Substitutions in a minibinder against UPF0235 protein CO001_02975

The target is the bacterial UPF0235 protein CO001_02975.

Target sequence: MLIKVKVFPNSQKEEVVQSDENTFEIKVRERPVQGKANARARTLLAEYLKIPPENLWLKKGARQRNKIFEILAERIMREPH

Starting binder sequence: SLYEMVYFFVIEAAKKYGVSEKEAIEALENAVKSGEFASYFGLDEEPDEPYESEEDPKYDARELGEYIVARIINQ

Structure prediction before any mutation:
């Protein structure tokens, strides 16, 4: 499942706004350096969606405001044989 | 280079999650061939905001390496 997100870094407040079924605008306080803004946006989005943050993966736009996240439905670890 | 950083993190993630290193590297190479690697870093678009004078791609490279391996696990 793909989720479109526009991230607004350096914001005065944190905010998650859903603008369409799978489209969000997310304000974060963090600067867009060292992945800080991306990491906070992922956390806020996961909390809003009520999923574990580790299920939410950045697919596109690591260094852009317009991003695509992917929900990997489960973490199925292969058992060794 | 950026590729070399991602390569190291792909190997690291493959070891962490018990995935074949050969399979993980194939997935990375497929991501490069498909344009997904460039798209992940926004290399096919102009930046939409100013960056600080020093930018470290290490975080993004680690995240891509982990994502590539996570997709293998979740297929």

All structures and changes in binding described here are computed predictions, not measurements.

1. In a word, the prediction for the binder substitution S53->A is: better. The loop serine has no lasting contact with the target, whereas alanine rests against target P32. A methyl group suits the nonpolar face of a proline ring, which probably explains the gain. This candidate becomes the working design.

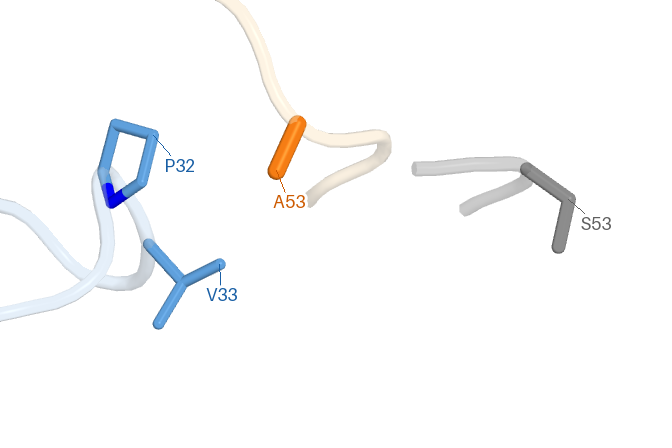
S53->A beside target P32 and V33, with the old binder laid onto the new pose, the old side chain in gray, the new one in orange and target residues in blue. In every panel, a dashed line is a polar contact in that particular model; the description keeps to bonds found in a majority of the models.

2. The candidate bearing E36->R/E45->N/Y51->V/A70->I is predicted to fall far short of the working design. Beforehand, binder E36 and E45 form salt bridges with target K59 and K60, and binder A70 lies against target W57. Binder Y51 nestles among target residues including P9, P32 and R63, and hydrogen-bonds to target N38. The candidate cannot be placed reliably on the target. Losing both acids and a well-enclosed ring is a plausible cause, but no single substitution can be blamed, and none is kept.

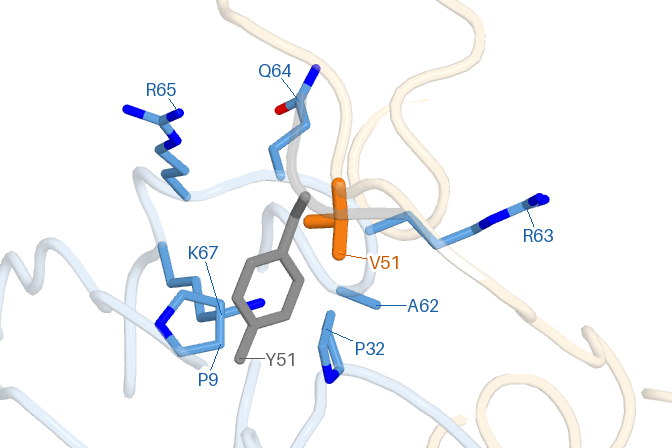
Y51->V among target P9, P32, A62, R63, Q64, R65 and K67.

3. Engineered into the working design, P50->G leaves predicted binding about the same. The loop proline grazes target R65, and the glycine grazes target P32 instead. Nearby, binder D48 gains hydrogen bonds to target Q64 and the backbone of target R65. The cost of ordering a more flexible loop may cancel that benefit. The working design keeps its proline.

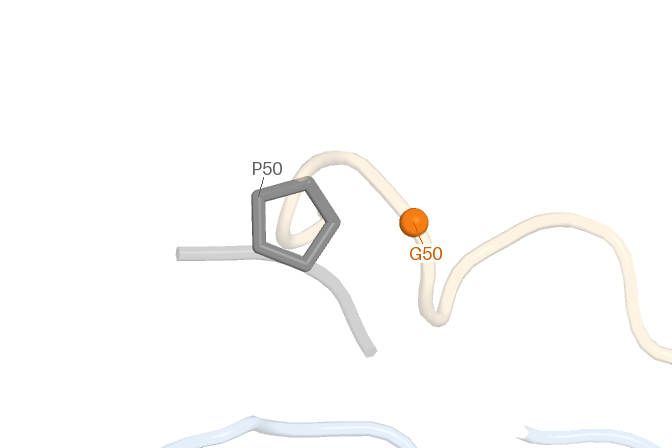
P50->G with the old binder laid onto the new pose and no target residue close enough to draw.

4. Summed up briefly, the prediction for A13->G/E49->W/E52->Y/L64->K is: far worse. Binder E49 gives up a salt bridge with target K6 for a tryptophan that only brushes target R65, while binder position 13 stays out of contact. The new tyrosine reaches target P9, P32 and R63 through R65, and the new lysine hydrogen-bonds to the backbone of target L58. However, the binder shifts, and its helix 3 loses contacts with target L58, K59 and K60. The new contacts apparently do not repay that disruption, and the candidate is dropped.

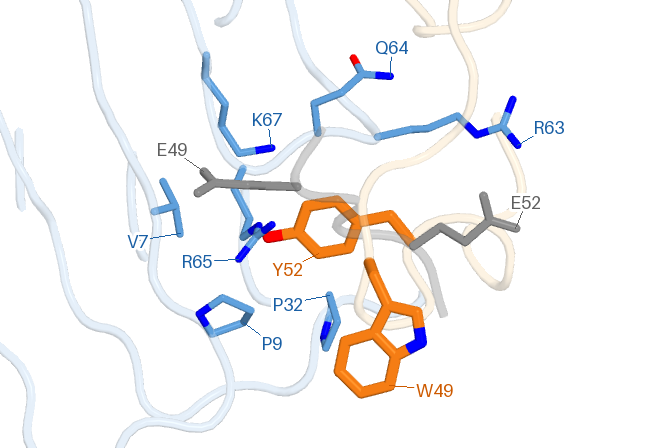
E52->Y/E49->W with target V7, P9, P32, R63, Q64, R65 and K67.

5. The binder bearing Y59->E/E66->P/Y67->F/I73->M underperforms the working design by a wide predicted margin. In the working design, these helix 4 residues meet target Q34, W57, K59 and I76, respectively, and binder Y67 hydrogen-bonds to target K59 and E70. No dependable model of the new complex emerges. Proline tends to break a helix and phenylalanine lacks tyrosine's hydroxyl, so either could contribute. The working design stands.

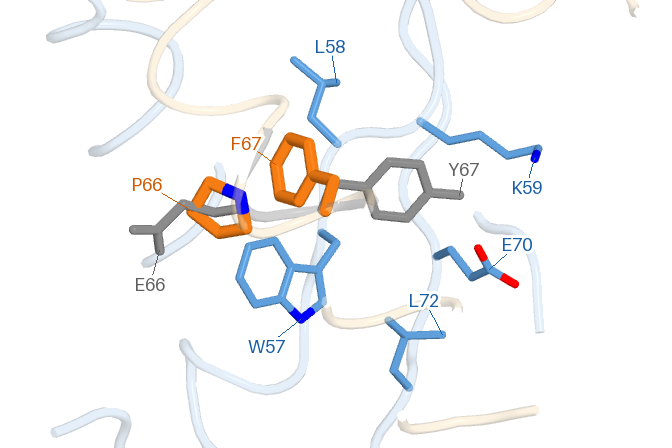
Y67->F/E66->P laid onto the earlier design's pose, near target W57, L58, K59, E70 and L72.

6. Built into the working design, Y17->N/E29->K/Y40->F/P50->G tightens predicted binding. In helix 1, binder Y17 has no stable partner, but asparagine lies against target I76 and M77 and hydrogen-bonds to the latter's backbone. Binder F40 keeps the tyrosine's contacts with target L58, K59, G61 and A62, and binder position 29 remains off the interface. With glycine at 50, binder E46 and D48 gain hydrogen bonds to target Q64 and R65. The asparagine and the loop look the likeliest contributors, though this candidate cannot separate them. All four substitutions are carried forward.

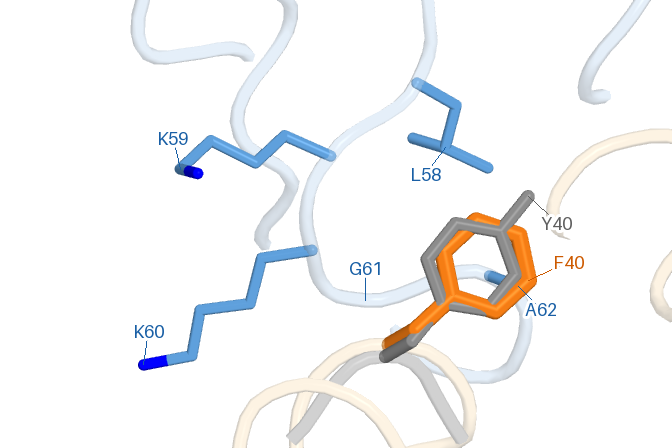
Y40->F beside target L58, K59, K60, G61 and A62.

7. The short verdict on the partial reversal N17->Y/G50->P is a much worse prediction. Tyrosine still touches target M77 but loses the backbone hydrogen bond and the contact with target I76. Binder K16 loses its salt bridge with target E79, and binder E46 its bond to target Q64, although binder E49 regains target K6 and R65. This suggests that binder N17, G50 or their combination matters, and both stay.

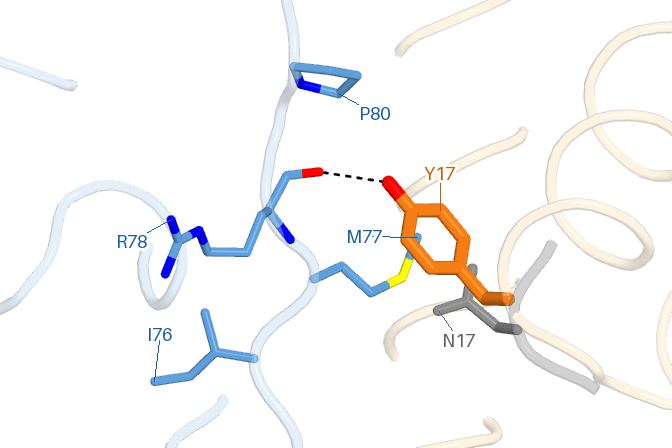
N17->Y with target I76, M77, R78 and P80.

8. The candidate carrying L2->K/E54->V/Y67->F/A70->G is expected to perform far below the working design. Originally, binder L2 skims target R63, binder E54 meets target V33, and binder Y67 and A70 both lie against target W57. The candidate's placement is too uncertain to read new contacts. Removing the tyrosine hydroxyl could cost the hydrogen bonds to target K59 and E70, and glycine could destabilize helix 4, but neither effect is isolated. Nothing is kept.

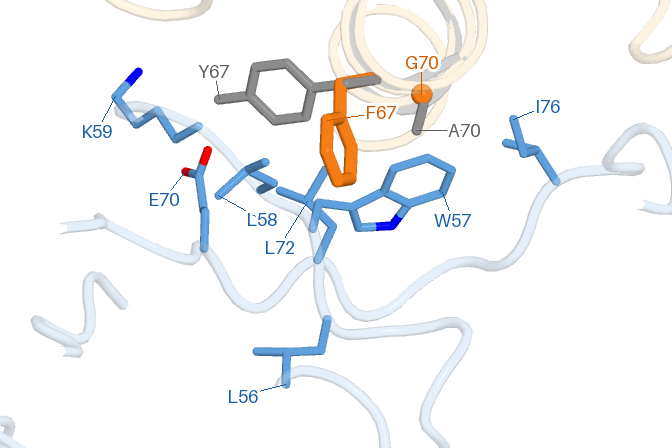
Y67->F/A70->G laid onto the earlier design's pose, near target W57, K59, E70, L72 and I76.

9. Introduced alone into the working design, A70->V loosens predicted binding. Alanine fits against target W57 and I76. Valine keeps both and adds target R75, but binder I73, one helical turn away, loses target I76. The branched side chain probably crowds a spot suited to a methyl group, and it is also less favorable in a helix. Alanine stays.

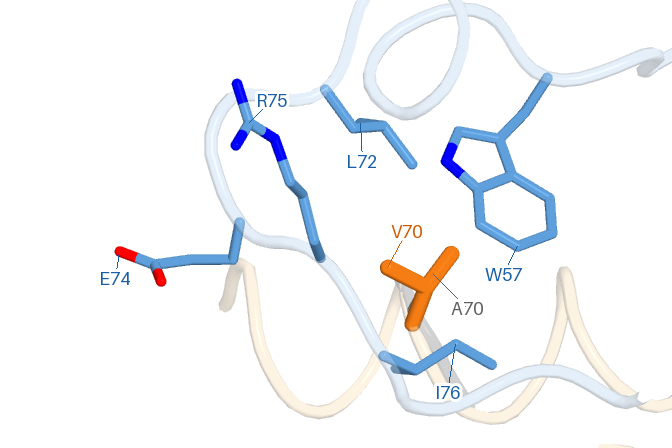
A70->V among target W57, L72, E74, R75 and I76.

10. In two words, the forecast for S39->Q/E52->K/E66->R/A70->P is: much worse. Beforehand, binder S39 lies along target K60 and G61, binder E52 has no regular partner, and binder E66 touches target W57 while forming a salt bridge with target R78. No trustworthy bound arrangement is found for the candidate. Arginine at 66 would face a like charge, and proline at 70 could distort helix 4 beside target W57, so both are reasonable suspects. The working design is unchanged.

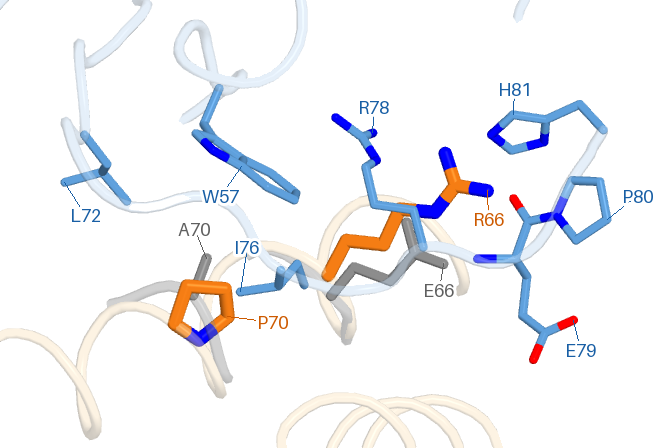
E66->R/A70->P laid onto the earlier design's pose, near target W57, L72, I76, R78 and E79.

11. The binder with E12->L/E55->R/D60->E/A70->V trails far behind the working design in predicted binding. Leucine removes binder E12's contact with the like-charged target E79, and binder position 55 remains unengaged. Glutamate at 60 keeps the salt bridge with target R63 but leaves target A62, and valine at 70 trades target I76 for L72. Binder N17 also loses its hold on target I76 and M77, which may help explain why this set fares worse than the valine alone. It is discarded.

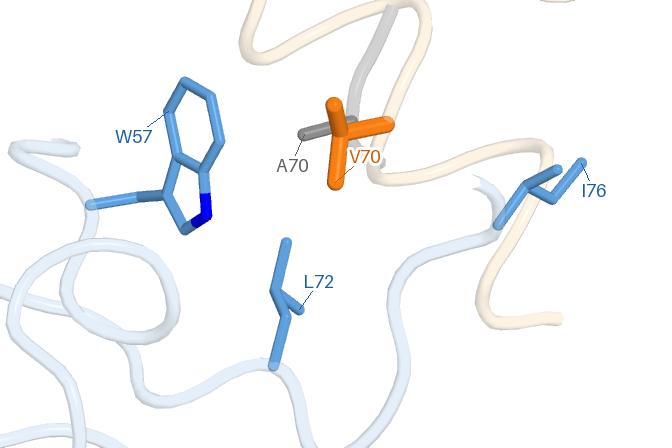
A70->V beside target W57, L72 and I76.

12. Added to the working design, K16->E/E46->P strengthens modelled binding. Binder K16 contacts target M77 and R78 and forms a salt bridge with target E79, whereas glutamate sits against that same acid, normally an unfavorable pairing. Proline at 46 preserves the backbone hydrogen bond to target Q64, and binder R62 gains one to the backbone of target E79. Proline may steady the loop, but the contacts do not clearly explain the gain. Both substitutions join the working design.

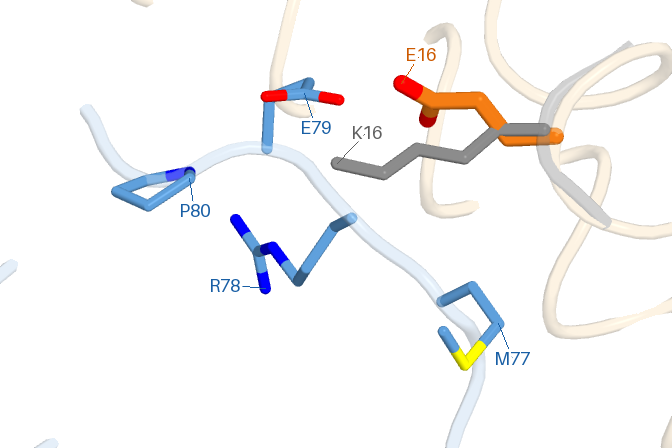
K16->E with target M77, R78, E79 and P80.

13. One word covers the prediction for S39->N/D48->N: worse. Asparagine at 39 keeps serine's contacts with target K60 and G61. Asparagine at 48, in the loop, still hydrogen-bonds to the backbone of target R65, but a neutral amide cannot maintain aspartate's salt bridge with it. That lost charge is the likelier cause, although neither substitution is tested alone. Neither is adopted.

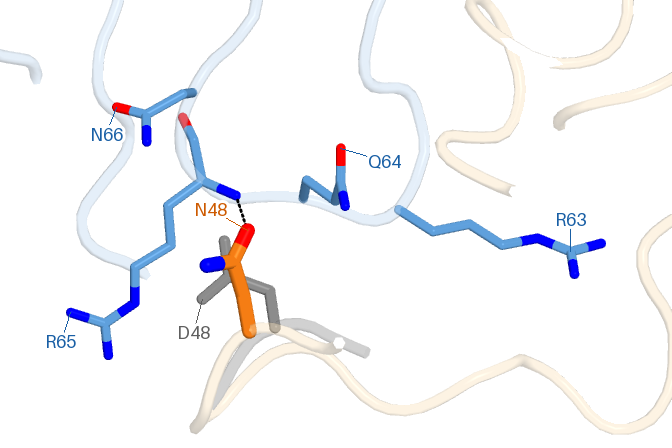
D48->N beside target R63, Q64, R65 and N66.

14. The candidate bearing D60->V is predicted to underperform the working design. From helix 4, aspartate touches target A62 and pairs with the positive charge of target R63, while valine engages neither. Binder S39 and F40 also lose their backbone hydrogen bonds to target G61, and new loop contacts with target K60, R63 and Q64 apparently fail to compensate. The aspartate may therefore help seat helix 3 as well, and it is retained.

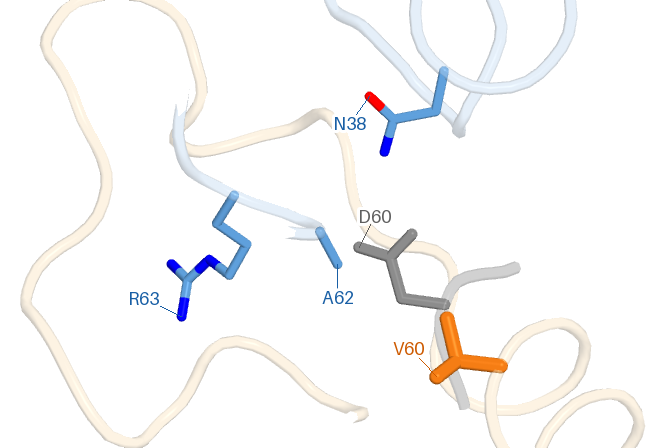
D60->V with target N38, A62 and R63.

15. Placed in the working design, N17->L greatly weakens predicted binding. Asparagine meets target I76 and M77 and hydrogen-bonds to the backbone there. Leucine might seem a natural partner for those nonpolar residues, yet it makes no persistent contact, and binder R62 loses its bond to target E79. The polar amide probably anchors this stretch of target loop in a way that a similarly sized hydrocarbon cannot. Asparagine stays.

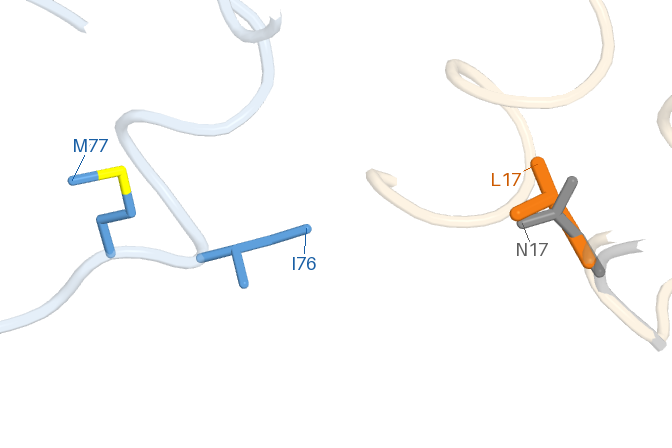
N17->L near target I76 and M77.

16. Put briefly, the computed outcome of G42->L is: far worse. The loop glycine makes a backbone hydrogen bond to target Q64. Leucine leans on target G61 and Q64 but loses that bond, and the salt bridges from binder E45 and D48 to target K60 and R65 disappear. Glycine probably permits a backbone shape or close approach that positions the whole loop, and it remains in place.

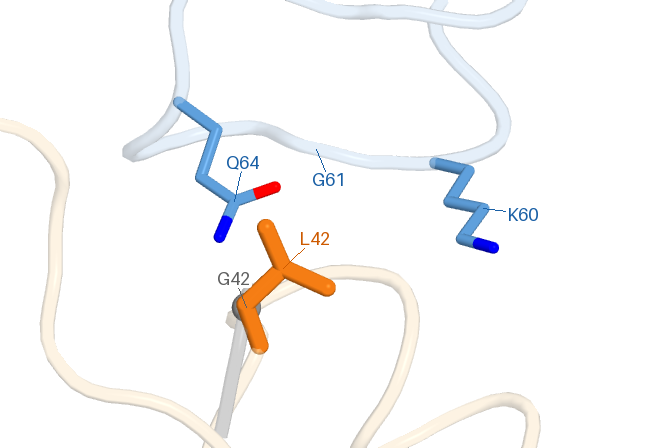
G42->L beside target K60, G61 and Q64.

The best design overall is candidate 12, which carries K16->E/Y17->N/E29->K/Y40->F/E46->P/P50->G/S53->A. It is predicted to bind far better than the starting binder, and its interface is modelled with confidence.

Final binder sequence: SLYEMVYFFVIEAAKENGVSEKEAIEALKNAVKSGEFASFFGLDEPPDEGYEAEEDPKYDARELGEYIVARIINQ

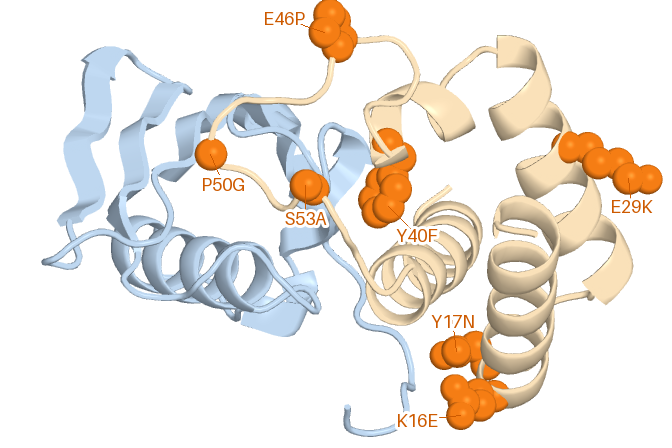
The whole final complex, with the target in pale blue, the binder in pale orange and side chains that differ from the start as orange spheres.

The predictions favor a binder that meets this target's basic residues with acids. Binder E36, E45, D48 and D60 pair with target K59, K60, R65 and R63, respectively, and binder E63 and E66 with target R78. Of these acids, only D60 is tested alone. Backbone fit also appears to matter: binder S39 and F40 hydrogen-bond along target G61 and A62, and the following loop favors glycine over leucine at 42. Alanine is favored over serine at 53, while E16, P46 and G50 appear in improvements only alongside other substitutions.

Elsewhere on the binder, the models favor asparagine at 17 to reach the backbone of target M77, and a small alanine at 70 against target W57 and I76. Aromatic rings at 40, 51 and 67 supply broad packing, with the tyrosines at 51 and 67 adding hydrogen bonds, though their individual worth is inferred from contacts. The predictions argue against leucine at 17 or 42 and valine at 60 or 70. Less directly, they also argue against prolines within helix 4 and against neutralizing or reversing the acids that face the target's lysines and arginines.